Interviewer: Our nanobody covers a patch of short helices and loops on a metalloprotease from Defluviimonas sp., possibly a single domain of the enzyme.

The target reads: MRCDAPLVTAEARTPELARATCGAVSEALEALGRCGLTMMQPLLVTVLAAPEHPVHGVCLGYYDSHSRCISVAEPARYPALLPAGDARRDLPPDRLFRGLVAHEVAHAVIAQLPGGTKVAPEHHEFIAAVFEMEVYGPESRAALLAADPVRAEGSRDMVNMGIYALAPRVFGNNAWALYQAEPDGCALVRGIVSGERALGFR

The starting binder reads: EVQLQASGGGLVQAGGSLRLSCAASRSISSFIFVGWYRQAPGKQRELVASIYDGDYIYYPDSVKGRFAISRDNAENTVYLQMNSLKPEDTAVYYCNTANYLHRNFWGQGTQVTVSS

Structure prediction before any mutation:
């Protein structure tokens, strides 16, 4: 299905889910665009019952920079795929779906930008988490922040792949807190992509 | 589903070396994250080496230049080479893997004791 957003194609098991995916991608692109992060190349988004990374196995979603394809799990699969204790399990499924799509769209857009191929994994995940949290909306964000408290200003030391791997909700909540504490969060994000800014190492 | 077993710890003099091994019951190439952590008595567990996405290696400043993580996919084993050991490196060392769903799998620890 071609989306109203130019250069975007969505594939899903049902036409309703494909339309919802187009809406989710549009919301994500609008959020990224407000920070000056603009999609430059075609994007295919495929919604699957069980997305499977070719090397790393079953996942909630991933972006493949070689094919410029996003794969995301169907909302019905989230209870089985999310770890026990992940507060995202309690979000409205449509909000969670839109947040997960925004997470992967952020990876795709960064990869298309100048300097994007040199962005470190922890910074890729930082930016993806910011836009995931943005798209969740204020009620869902408040619930997630309450479930896994972090410092109000965040901590630069927590932007690392060890925290991401061990405590993904703490990583995501910290990413949002750092972004919100920044006088110009969008300038921080753009600076990370260009290589002019860097966040904490640990 | 994944069983990890860390080994190779022991007593060593300051300035010495040890090589830790972490054997996995499944292929380690399929995990997005593999890491070595340590925990000293009364302290929080800390990451000391990791490999993300097959080739992104990280060390904290406290061990950088002294520790080296590697993996052998044919043997399903992750290694930690520890050189120039200091008494403050005394801890129980654990290996960990995580998949793309952030499910973490921990091995039993191996004790490293560095004497002055």
């Amino acid at each position: 299905m071609r989306c109203d957003a130019p250069l975007v194609t969505a594939e899903a098991r049902t036409p309703e889910l494909a339309r919802a995916t187009c809406g989710a991608v549009s919301e994500a692109l609008e959020a990224l665009g407000r920070c000056g992060l603009t999609m430059m190349q075609p994007l295919l988004v495929t919604v699957l019952a069980a997305p499977e990374h070719p090397v790393h196995g079953v996942c909630l979603g991933y972006y493949d920079s070689h094919s410029r394809c996003i794969s995301v799990a169907e909302p019905a699969r989230y209870p089985a795929l999310l770890p026990a204790g992940d507060a995202r399990r309690d979000l409205p499924p449509d909000r969670l779906f839109r947040g997960l799509v925004a997470h992967e769209v952020a990876h795709a857009v960064i990869a298309q930008l100048p300097g994007g191929t040199k962005v470190a994994p922890e910074h890729h995940e930082f930016i993806a988490a910011v836009f995931e949290m943005e798209v969740y909306g204020p009620e869902s964000r408040a619930a997630l922040l309450a479930a896994d408290p972090v410092r109000a200003e965040g901590s630069r030391d927590m932007v690392n792949m060890g925290i991401y791997a061990l405590a993904p909700r703490v990583f995501g909540n910290n990413a949002w807190a750092l972004y919100q504490a920044e006088p110009d969060g969008c300038a921080l994000v753009r600076g990370i992509v260009s290589g002019e800014r860097a966040l904490g190492f640990r | 589903e994944v069983q990890l077993q860390a080994s190779g710890g022991g007593l060593v003099q300051a300035g010495g070396s040890l090589r830790l091994s972490c054997a996995a019951s499944r292929s380690i190439s399929s995990f997005i994250f593999v890491g070595w952590y340590r925990q000293a008595p009364g302290k929080q567990r800390e990451l000391v080496a990791s490999i993300y996405d097959g080739d992104y290696i990280y060390y904290p400043d406290s061990v950088k230049g002294r520790f080296a993580i590697s993996r052998d996919n044919a043997e399903n084993t992750v290694y930690l080479q520890m050189n120039s050991l200091k008494p403050e490196d005394t801890a129980v060392y654990y290996c960990n893997t995580a998949n793309y769903l952030h499910r973490n799998f921990w091995g039993q620890g191996t004790q490293v004791t560095v004497s002055s």

What lies in that patch?

Designer: On the target, there is a loop around His56, a helix start at Pro121 and Glu122, and a largely hydrophobic stretch from Met161 to Pro168. The binder reaches them with all three CDR loops, and I number its residues sequentially, without an antibody scheme. Every structure and binding effect here is a computed prediction, not a measurement.

Interviewer: Would you expect the binder mutation Y56D to destabilise the complex?

Designer: Yes, the prediction is severe destabilisation. The binder's Tyr56, in CDR2, rests against the target's Pro121 and Glu122 and hydrogen-bonds to the latter. With aspartate, no reliable binding arrangement emerges. Presumably it loses the ring's contact while bringing negative charge near a glutamate.

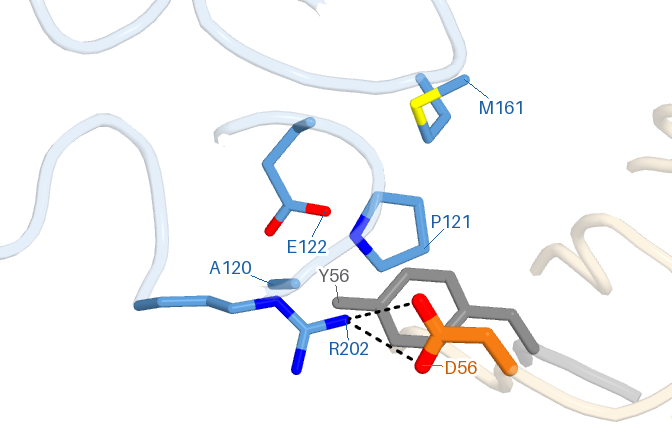
Y56D is shown near the target's Pro121 and Glu122, with the old side chain gray, the new one orange and target residues blue. Only one of the repeated predictions is pictured each time, with dashes for its possible hydrogen bonds; the text follows the consensus of the predictions, so the two can differ.

Interviewer: Estimate whether H102F improves, impairs or maintains binding.

Designer: It likely improves predicted binding, and this variant becomes the current lead. The binder's His102, in CDR3, hydrogen-bonds to the target's Tyr164 and lies against it and Pro168. Phenylalanine gives up the hydrogen bonding but keeps both neighbours and adds Ala165. I infer that this hydrophobic spot prefers a nonpolar ring.

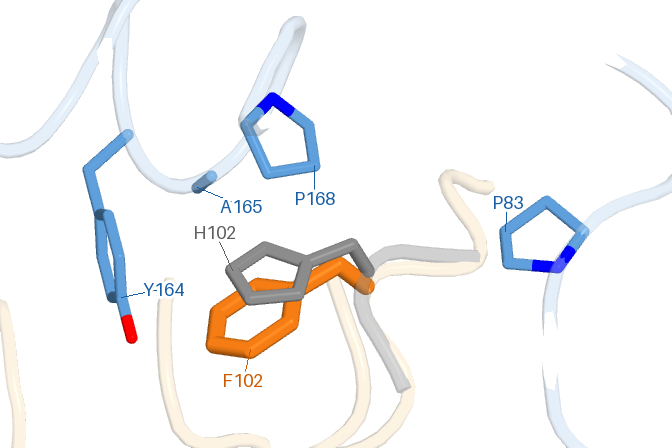
H102F is shown with the target's Tyr164, Ala165 and Pro168.

Interviewer: What's the likely effect of Y52K with N104S?

Designer: A large predicted loss. In the current lead, CDR2's Tyr52 sits against the target's Pro121 and Met161, while CDR3's Asn104 touches Leu166 and hydrogen-bonds to the backbone of Ala165. The variant has no dependable placement. Lysine may bury a charge and serine may fall short of the backbone, but I can't separate them.

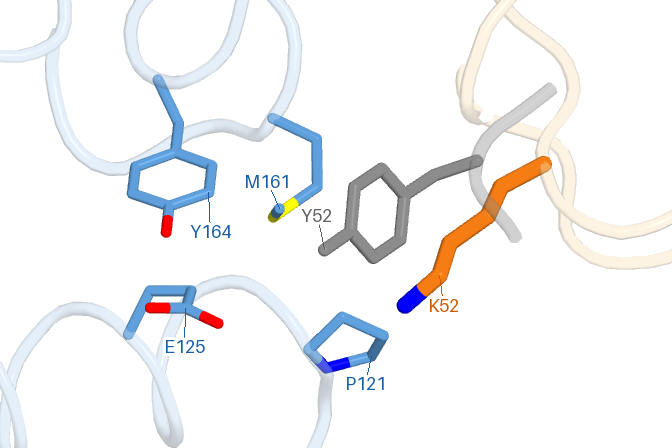
Y52K is overlaid on the earlier design's pose, beside the target's Pro121 and Met161.

Interviewer: Would you expect Y58W with L101Y to destabilise the complex?

Designer: Yes, the modelled complex is much less stable. CDR2's Tyr58 now leans on the target's Phe201, and CDR3's Leu101 nestles among the target's Val58, Cys59 and Leu81. Both replacements are bulkier, so crowding is plausible, though the variant's position is too uncertain to tell.

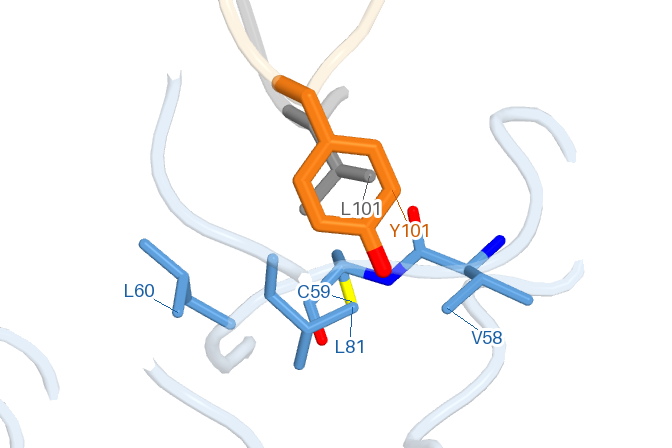
L101Y is shown among the target's Val58, Cys59, Leu60 and Leu81.

Interviewer: Estimate whether Y100L improves, impairs or maintains binding.

Designer: Predicted binding is roughly maintained, so the current lead stays. CDR3's Tyr100 meets the target's His53, His56, Cys59 and Tyr62. Leucine keeps all but Tyr62, while the binder's Phe102 slips off the target's Ala165. An aromatic ring seems dispensable here.

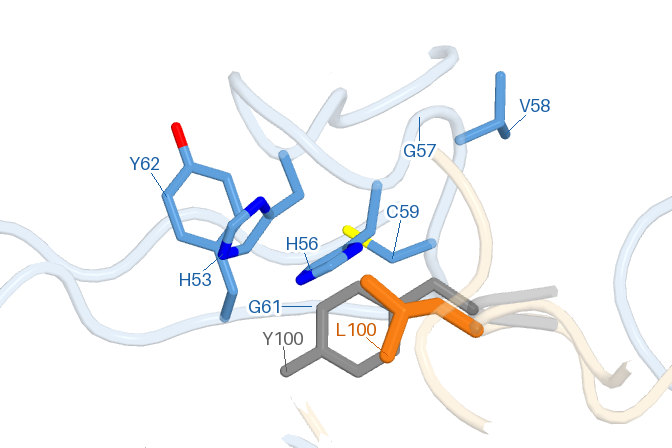
Y100L is shown with the target's His53, His56, Cys59 and Tyr62.

Interviewer: What's the likely effect of Y52H with R103E?

Designer: A steep drop in predicted binding, with no trustworthy pose. Histidine puts a smaller, more polar ring where the binder's Tyr52 meets the target's Pro121 and Met161. CDR3's Arg103 only grazes the target's Ala80 to Leu82, but glutamate reverses its charge. Either could be responsible.

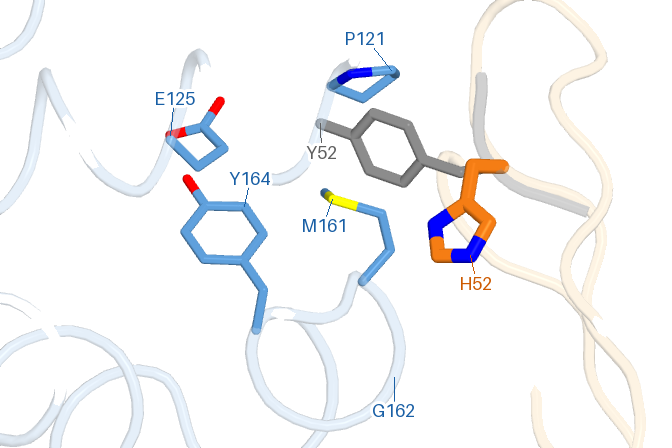
Y52H is overlaid on the earlier design's pose, near the target's Pro121 and Met161.

Interviewer: Would you expect I32V to destabilise the complex?

Designer: Yes, markedly, according to the prediction. CDR1's Ile32 touches the target's His56, and so does the shorter valine. The binder's Phe102 loses the target's Ala165, but that also happens with Y100L at no clear cost. The contacts don't explain a drop this large.

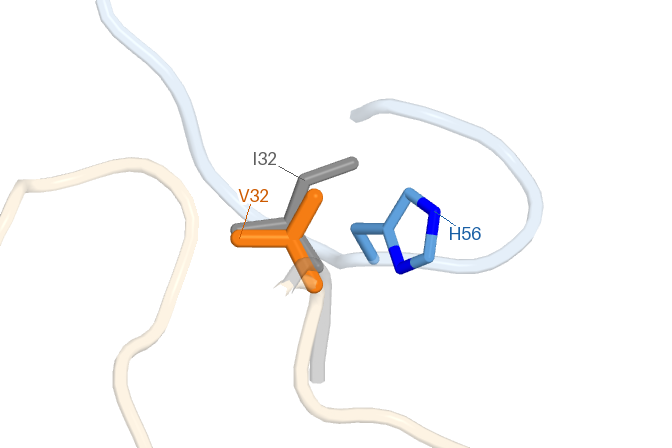
I32V is shown beside the target's His56.

Interviewer: Estimate whether S30F with I32Q improves, impairs or maintains binding.

Designer: The pair is predicted to impair it badly. CDR1's Ser30 just brushes the target's Val55 and His56, and the binder's Ile32 rests on that histidine. The variant finds no convincing fit. A bulky ring at 30 or a polar amide at 32 could disturb this edge.

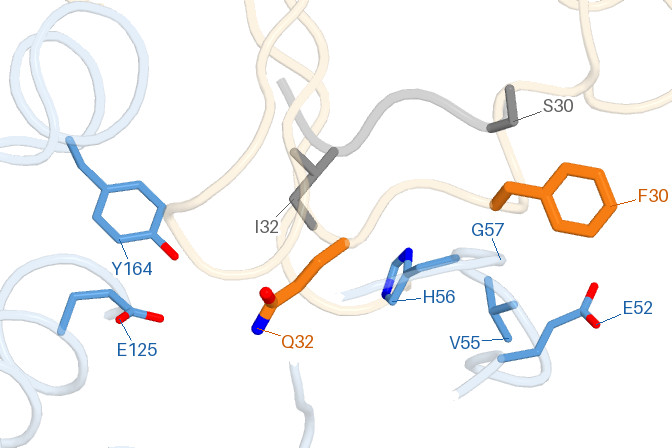
S30F and I32Q are shown near the target's Val55 and His56.

Interviewer: What's the likely effect of A98N?

Designer: A major loss in computed binding. CDR3's Ala98 makes only glancing contact with the target's Ala165, yet asparagine leaves the pose unresolved. There may be little room for anything larger than a methyl group.

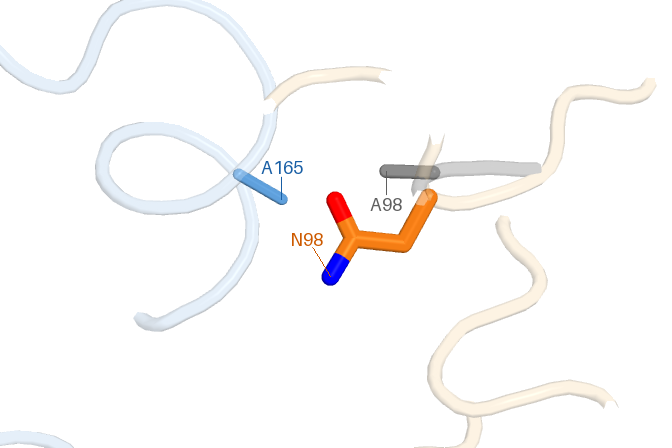
A98N is overlaid on the earlier design's pose, next to the target's Ala165.

Interviewer: Would you expect S30T, Y56M and Y100F together to destabilise the complex?

Designer: Yes, I'd expect strong destabilisation, and no clear pose emerges. Threonine adds a methyl near the target's Val55, and phenylalanine removes a hydroxyl by the same loop. Methionine sacrifices the binder's Tyr56 ring and its hydrogen bond to the target's Glu122. Given Y56D, I suspect that change, but it isn't isolated.

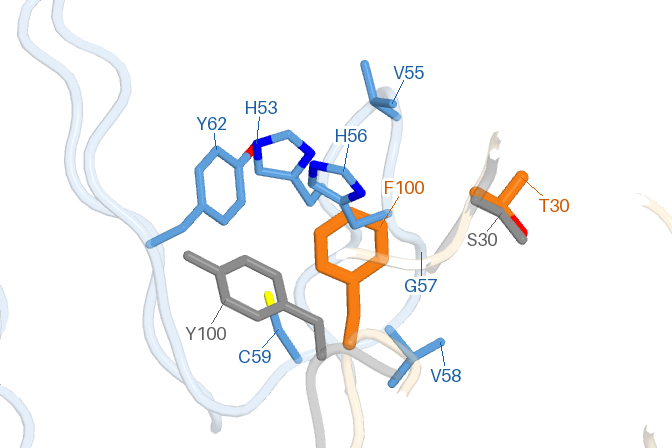
Y100F and S30T are overlaid on the earlier design's pose, around the target's His53, Val55 and His56.

Interviewer: Estimate whether I32L, D53K and A98F together improve, impair or maintain binding.

Designer: They greatly impair predicted binding, leaving the placement uncertain. Leucine reshapes the binder's contact with the target's His56, lysine replaces CDR2's Asp53, which hydrogen-bonds to that histidine, and phenylalanine adds bulk by the target's Ala165. Any of these might contribute.

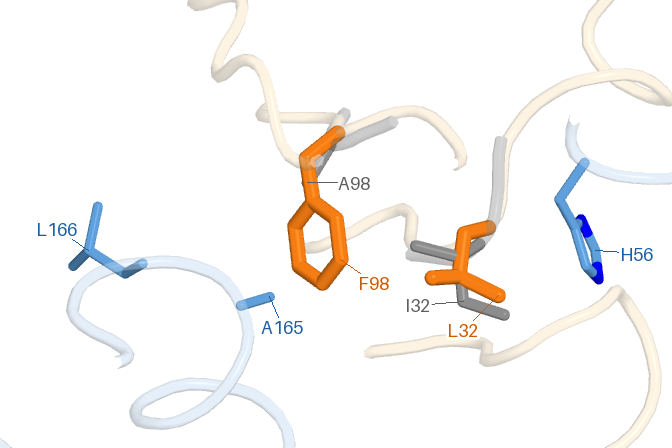
A98F and I32L are overlaid on the earlier design's pose, with the target's His56, Ala165 and Leu166.

Interviewer: What's the likely effect of Y58R?

Designer: No real change in predicted binding, so the current lead stands. Like the binder's Tyr58, arginine lies against the target's Phe201. It adds a hydrogen bond to that residue's backbone and a salt bridge to Glu122, and the binder's Pro60 also reaches Phe201. Perhaps the cost of stripping water from these charges cancels the benefit.

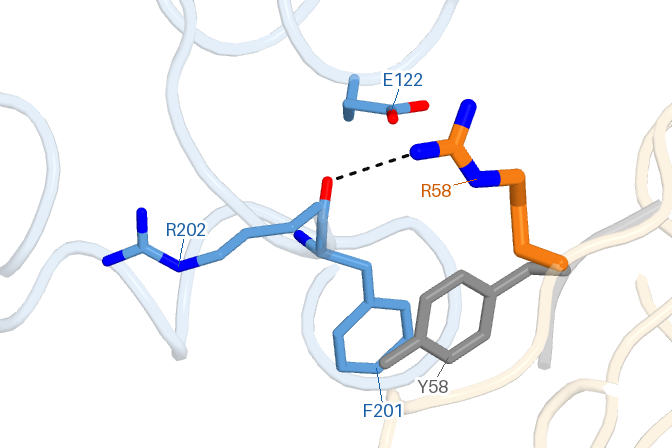
Y58R is shown with the target's Glu122, Phe201 and Arg202.

Interviewer: Would you expect I32M with Y58E to destabilise the complex?

Designer: No, it is predicted to be more stable, and this becomes the current lead, keeping H102F. Where the binder's Ile32 touches the target's His56, methionine reaches Tyr164 and Ala165 instead. Glutamate keeps the target's Phe201, adds Asn160 and Met161, and hydrogen-bonds to the Met161 backbone, despite the like charge of Glu122 nearby.

Elsewhere, the binder's Pro60 meets the target's Phe201, and its Tyr56 hydrogen-bonds to Arg202. Its Tyr100 leaves the target's His53 and hydrogen-bonds to His56. The broader contact may outweigh the repulsion, but neither mutation can take sole credit.

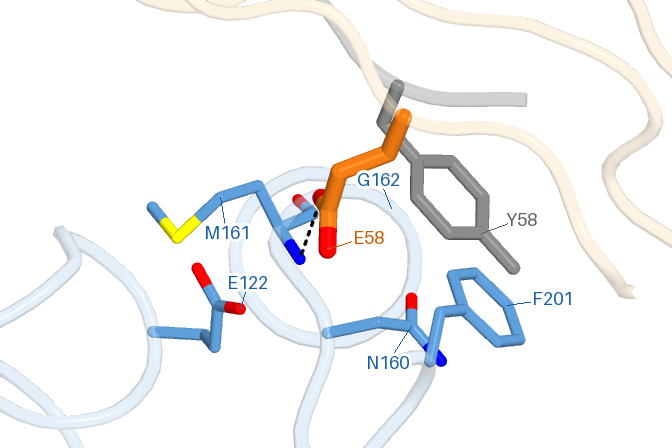
Y58E is shown with the target's Glu122, Asn160, Met161 and Phe201.

Interviewer: Estimate whether Y56L improves, impairs or maintains binding.

Designer: It sharply impairs modelled binding. The binder's Tyr56 now covers the target's Pro121, Glu122 and Met161, with hydrogen bonds to Glu122 and Arg202. Leucine yields no credible pose. Hydrophobicity alone seems insufficient, so the site probably needs the ring, the hydroxyl or both.

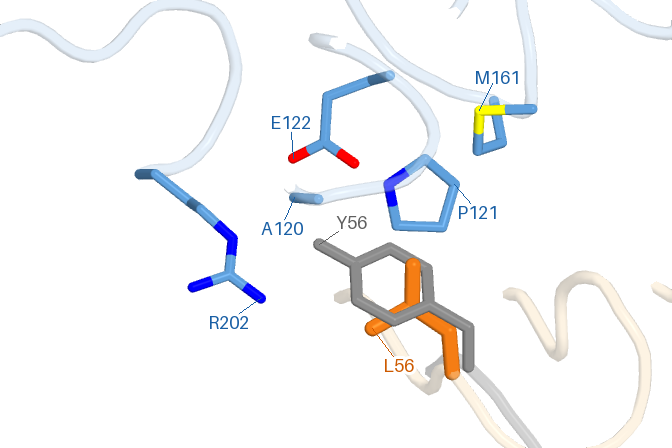
Y56L is overlaid on the earlier design's pose, among the target's Pro121, Glu122, Met161 and Arg202.

Interviewer: What's the likely effect of V34M, E58N and Y100F together?

Designer: A loss in predicted binding. CDR1 position 34 has no consistent target contact either way. Asparagine at 58 loses glutamate's hold on the target's Asn160 and Met161, merely skimming Glu122, Phe201 and Arg202. Phenylalanine at 100 drops the hydrogen bond to the target's His56 but adds His53 and Cys59, while the binder's Ser30 backbone bonds to His56. The thinner contact at 58 is a plausible cause, though unproven.

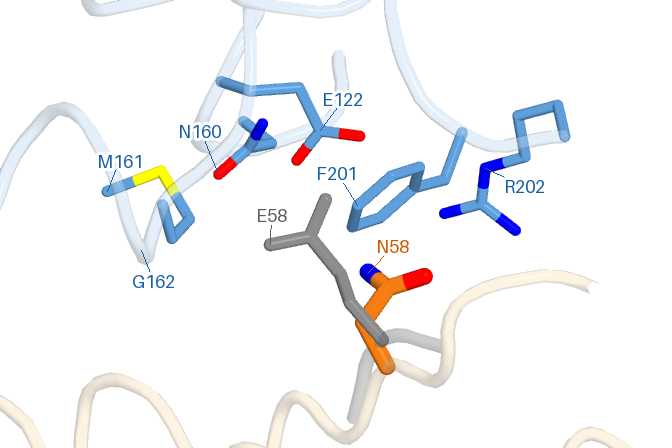
E58N is shown with the target's Glu122, Asn160, Met161 and Phe201.

Interviewer: Would you expect Y56Q, Y59S and F102L together to destabilise the complex?

Designer: Yes, heavily, and the prediction settles on no firm pose. The binder loses its ring against the target's Pro121 and Glu122, and its ring against Tyr164, Ala165 and Pro168. CDR2's Tyr59 hardly reaches the target's Phe201, though serine could alter the binder's own support. I can't apportion the damage.

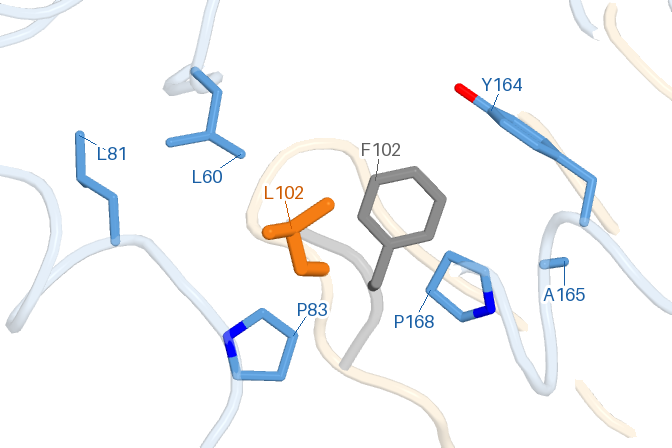
F102L is overlaid on the earlier design's pose, by the target's Tyr164, Ala165 and Pro168.

Interviewer: Estimate whether A98R improves, impairs or maintains binding.

Designer: It is predicted to impair binding severely. A long, charged side chain replaces the binder's alanine at the edge of the target's Ala165, and no reliable pose remains. As with asparagine and the variant carrying phenylalanine, lack of space would fit.

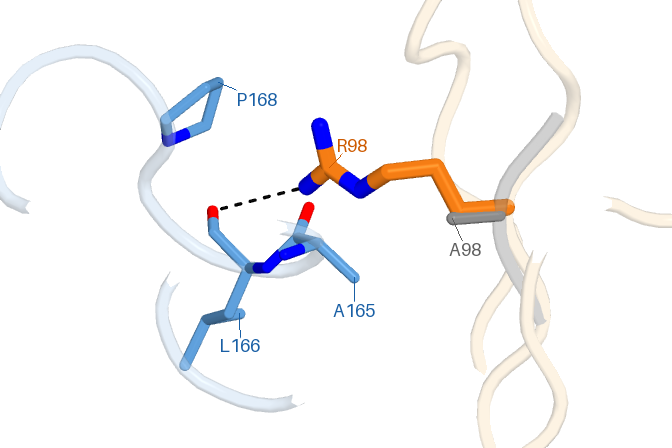
A98R is shown near the target's Ala165, Leu166 and Pro168.

Interviewer: What's the likely effect of Y52F, I57L and Y100I together?

Designer: A gain in predicted binding, making this the current lead. Phenylalanine at 52 keeps tyrosine's contacts with the target's Pro121 and Met161, so the hydroxyl appears unnecessary. CDR2 position 57 has no lasting target contact before or after. Isoleucine at 100 trades the hydrogen bond to the target's His56 for contact with His53 and Cys59, still touching His56, and the binder's Ser30 backbone bonds to that histidine. The variant carrying Y100F shows the same pattern yet fares worse, so these contacts alone don't explain the gain.

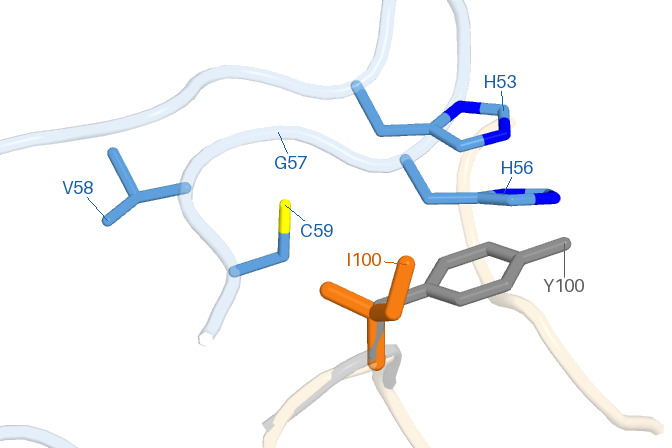
Y100I is shown with the target's His53, His56 and Cys59.

Interviewer: Which design comes out best overall?

Designer: That last variant, carrying I32M, Y52F, I57L, Y58E, Y100I and H102F. Its interface is confidently modelled, and its predicted binding is far better than the starting design's.

Its sequence is: EVQLQASGGGLVQAGGSLRLSCAASRSISSFMFVGWYRQAPGKQRELVASIFDGDYLEYPDSVKGRFAISRDNAENTVYLQMNSLKPEDTAVYYCNTANILFRNFWGQGTQVTVSS

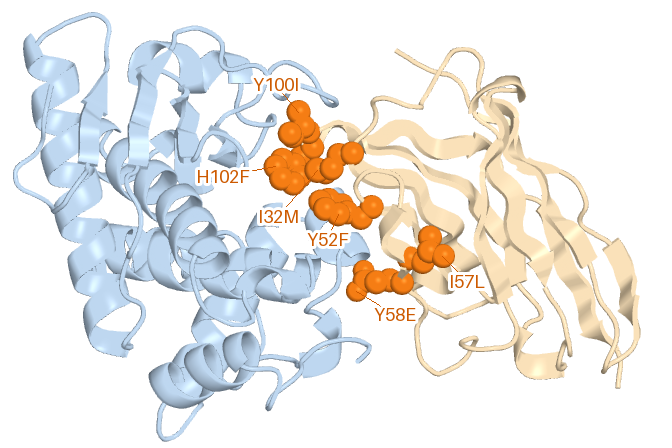
The whole final complex is shown with the target pale blue, the binder pale orange and side chains differing from the start as orange spheres.

Interviewer: So what does this target want from a binder?

Designer: The predictions favor hydrophobic cover over the target's stretch from Met161 to Pro168, supplied by the binder's Met32, Phe33, Phe52, Phe102 and Trp106. Of the gains, only phenylalanine at 102 is established by a single mutation. They also favor tyrosine at binder position 56, against the target's Pro121 and Glu122, and a small alanine at 98.

Along the target's loop from His53 to Cys59, aliphatic side chains serve at binder positions 100 and 101. The best design's hydrogen bonds include the binder's Asp53 to the target's His56, Asn104 to the Ala165 backbone, and Glu58 to the Met161 backbone. Binder position 58 tolerates either charge, and an added salt bridge there brings no predicted gain.

The predictions argue against replacing the binder's Tyr56, enlarging Ala98 or shortening position 32 to valine. More tentatively, since they come with other mutations, avoid lysine or histidine at 52 and a bulky ring at 101.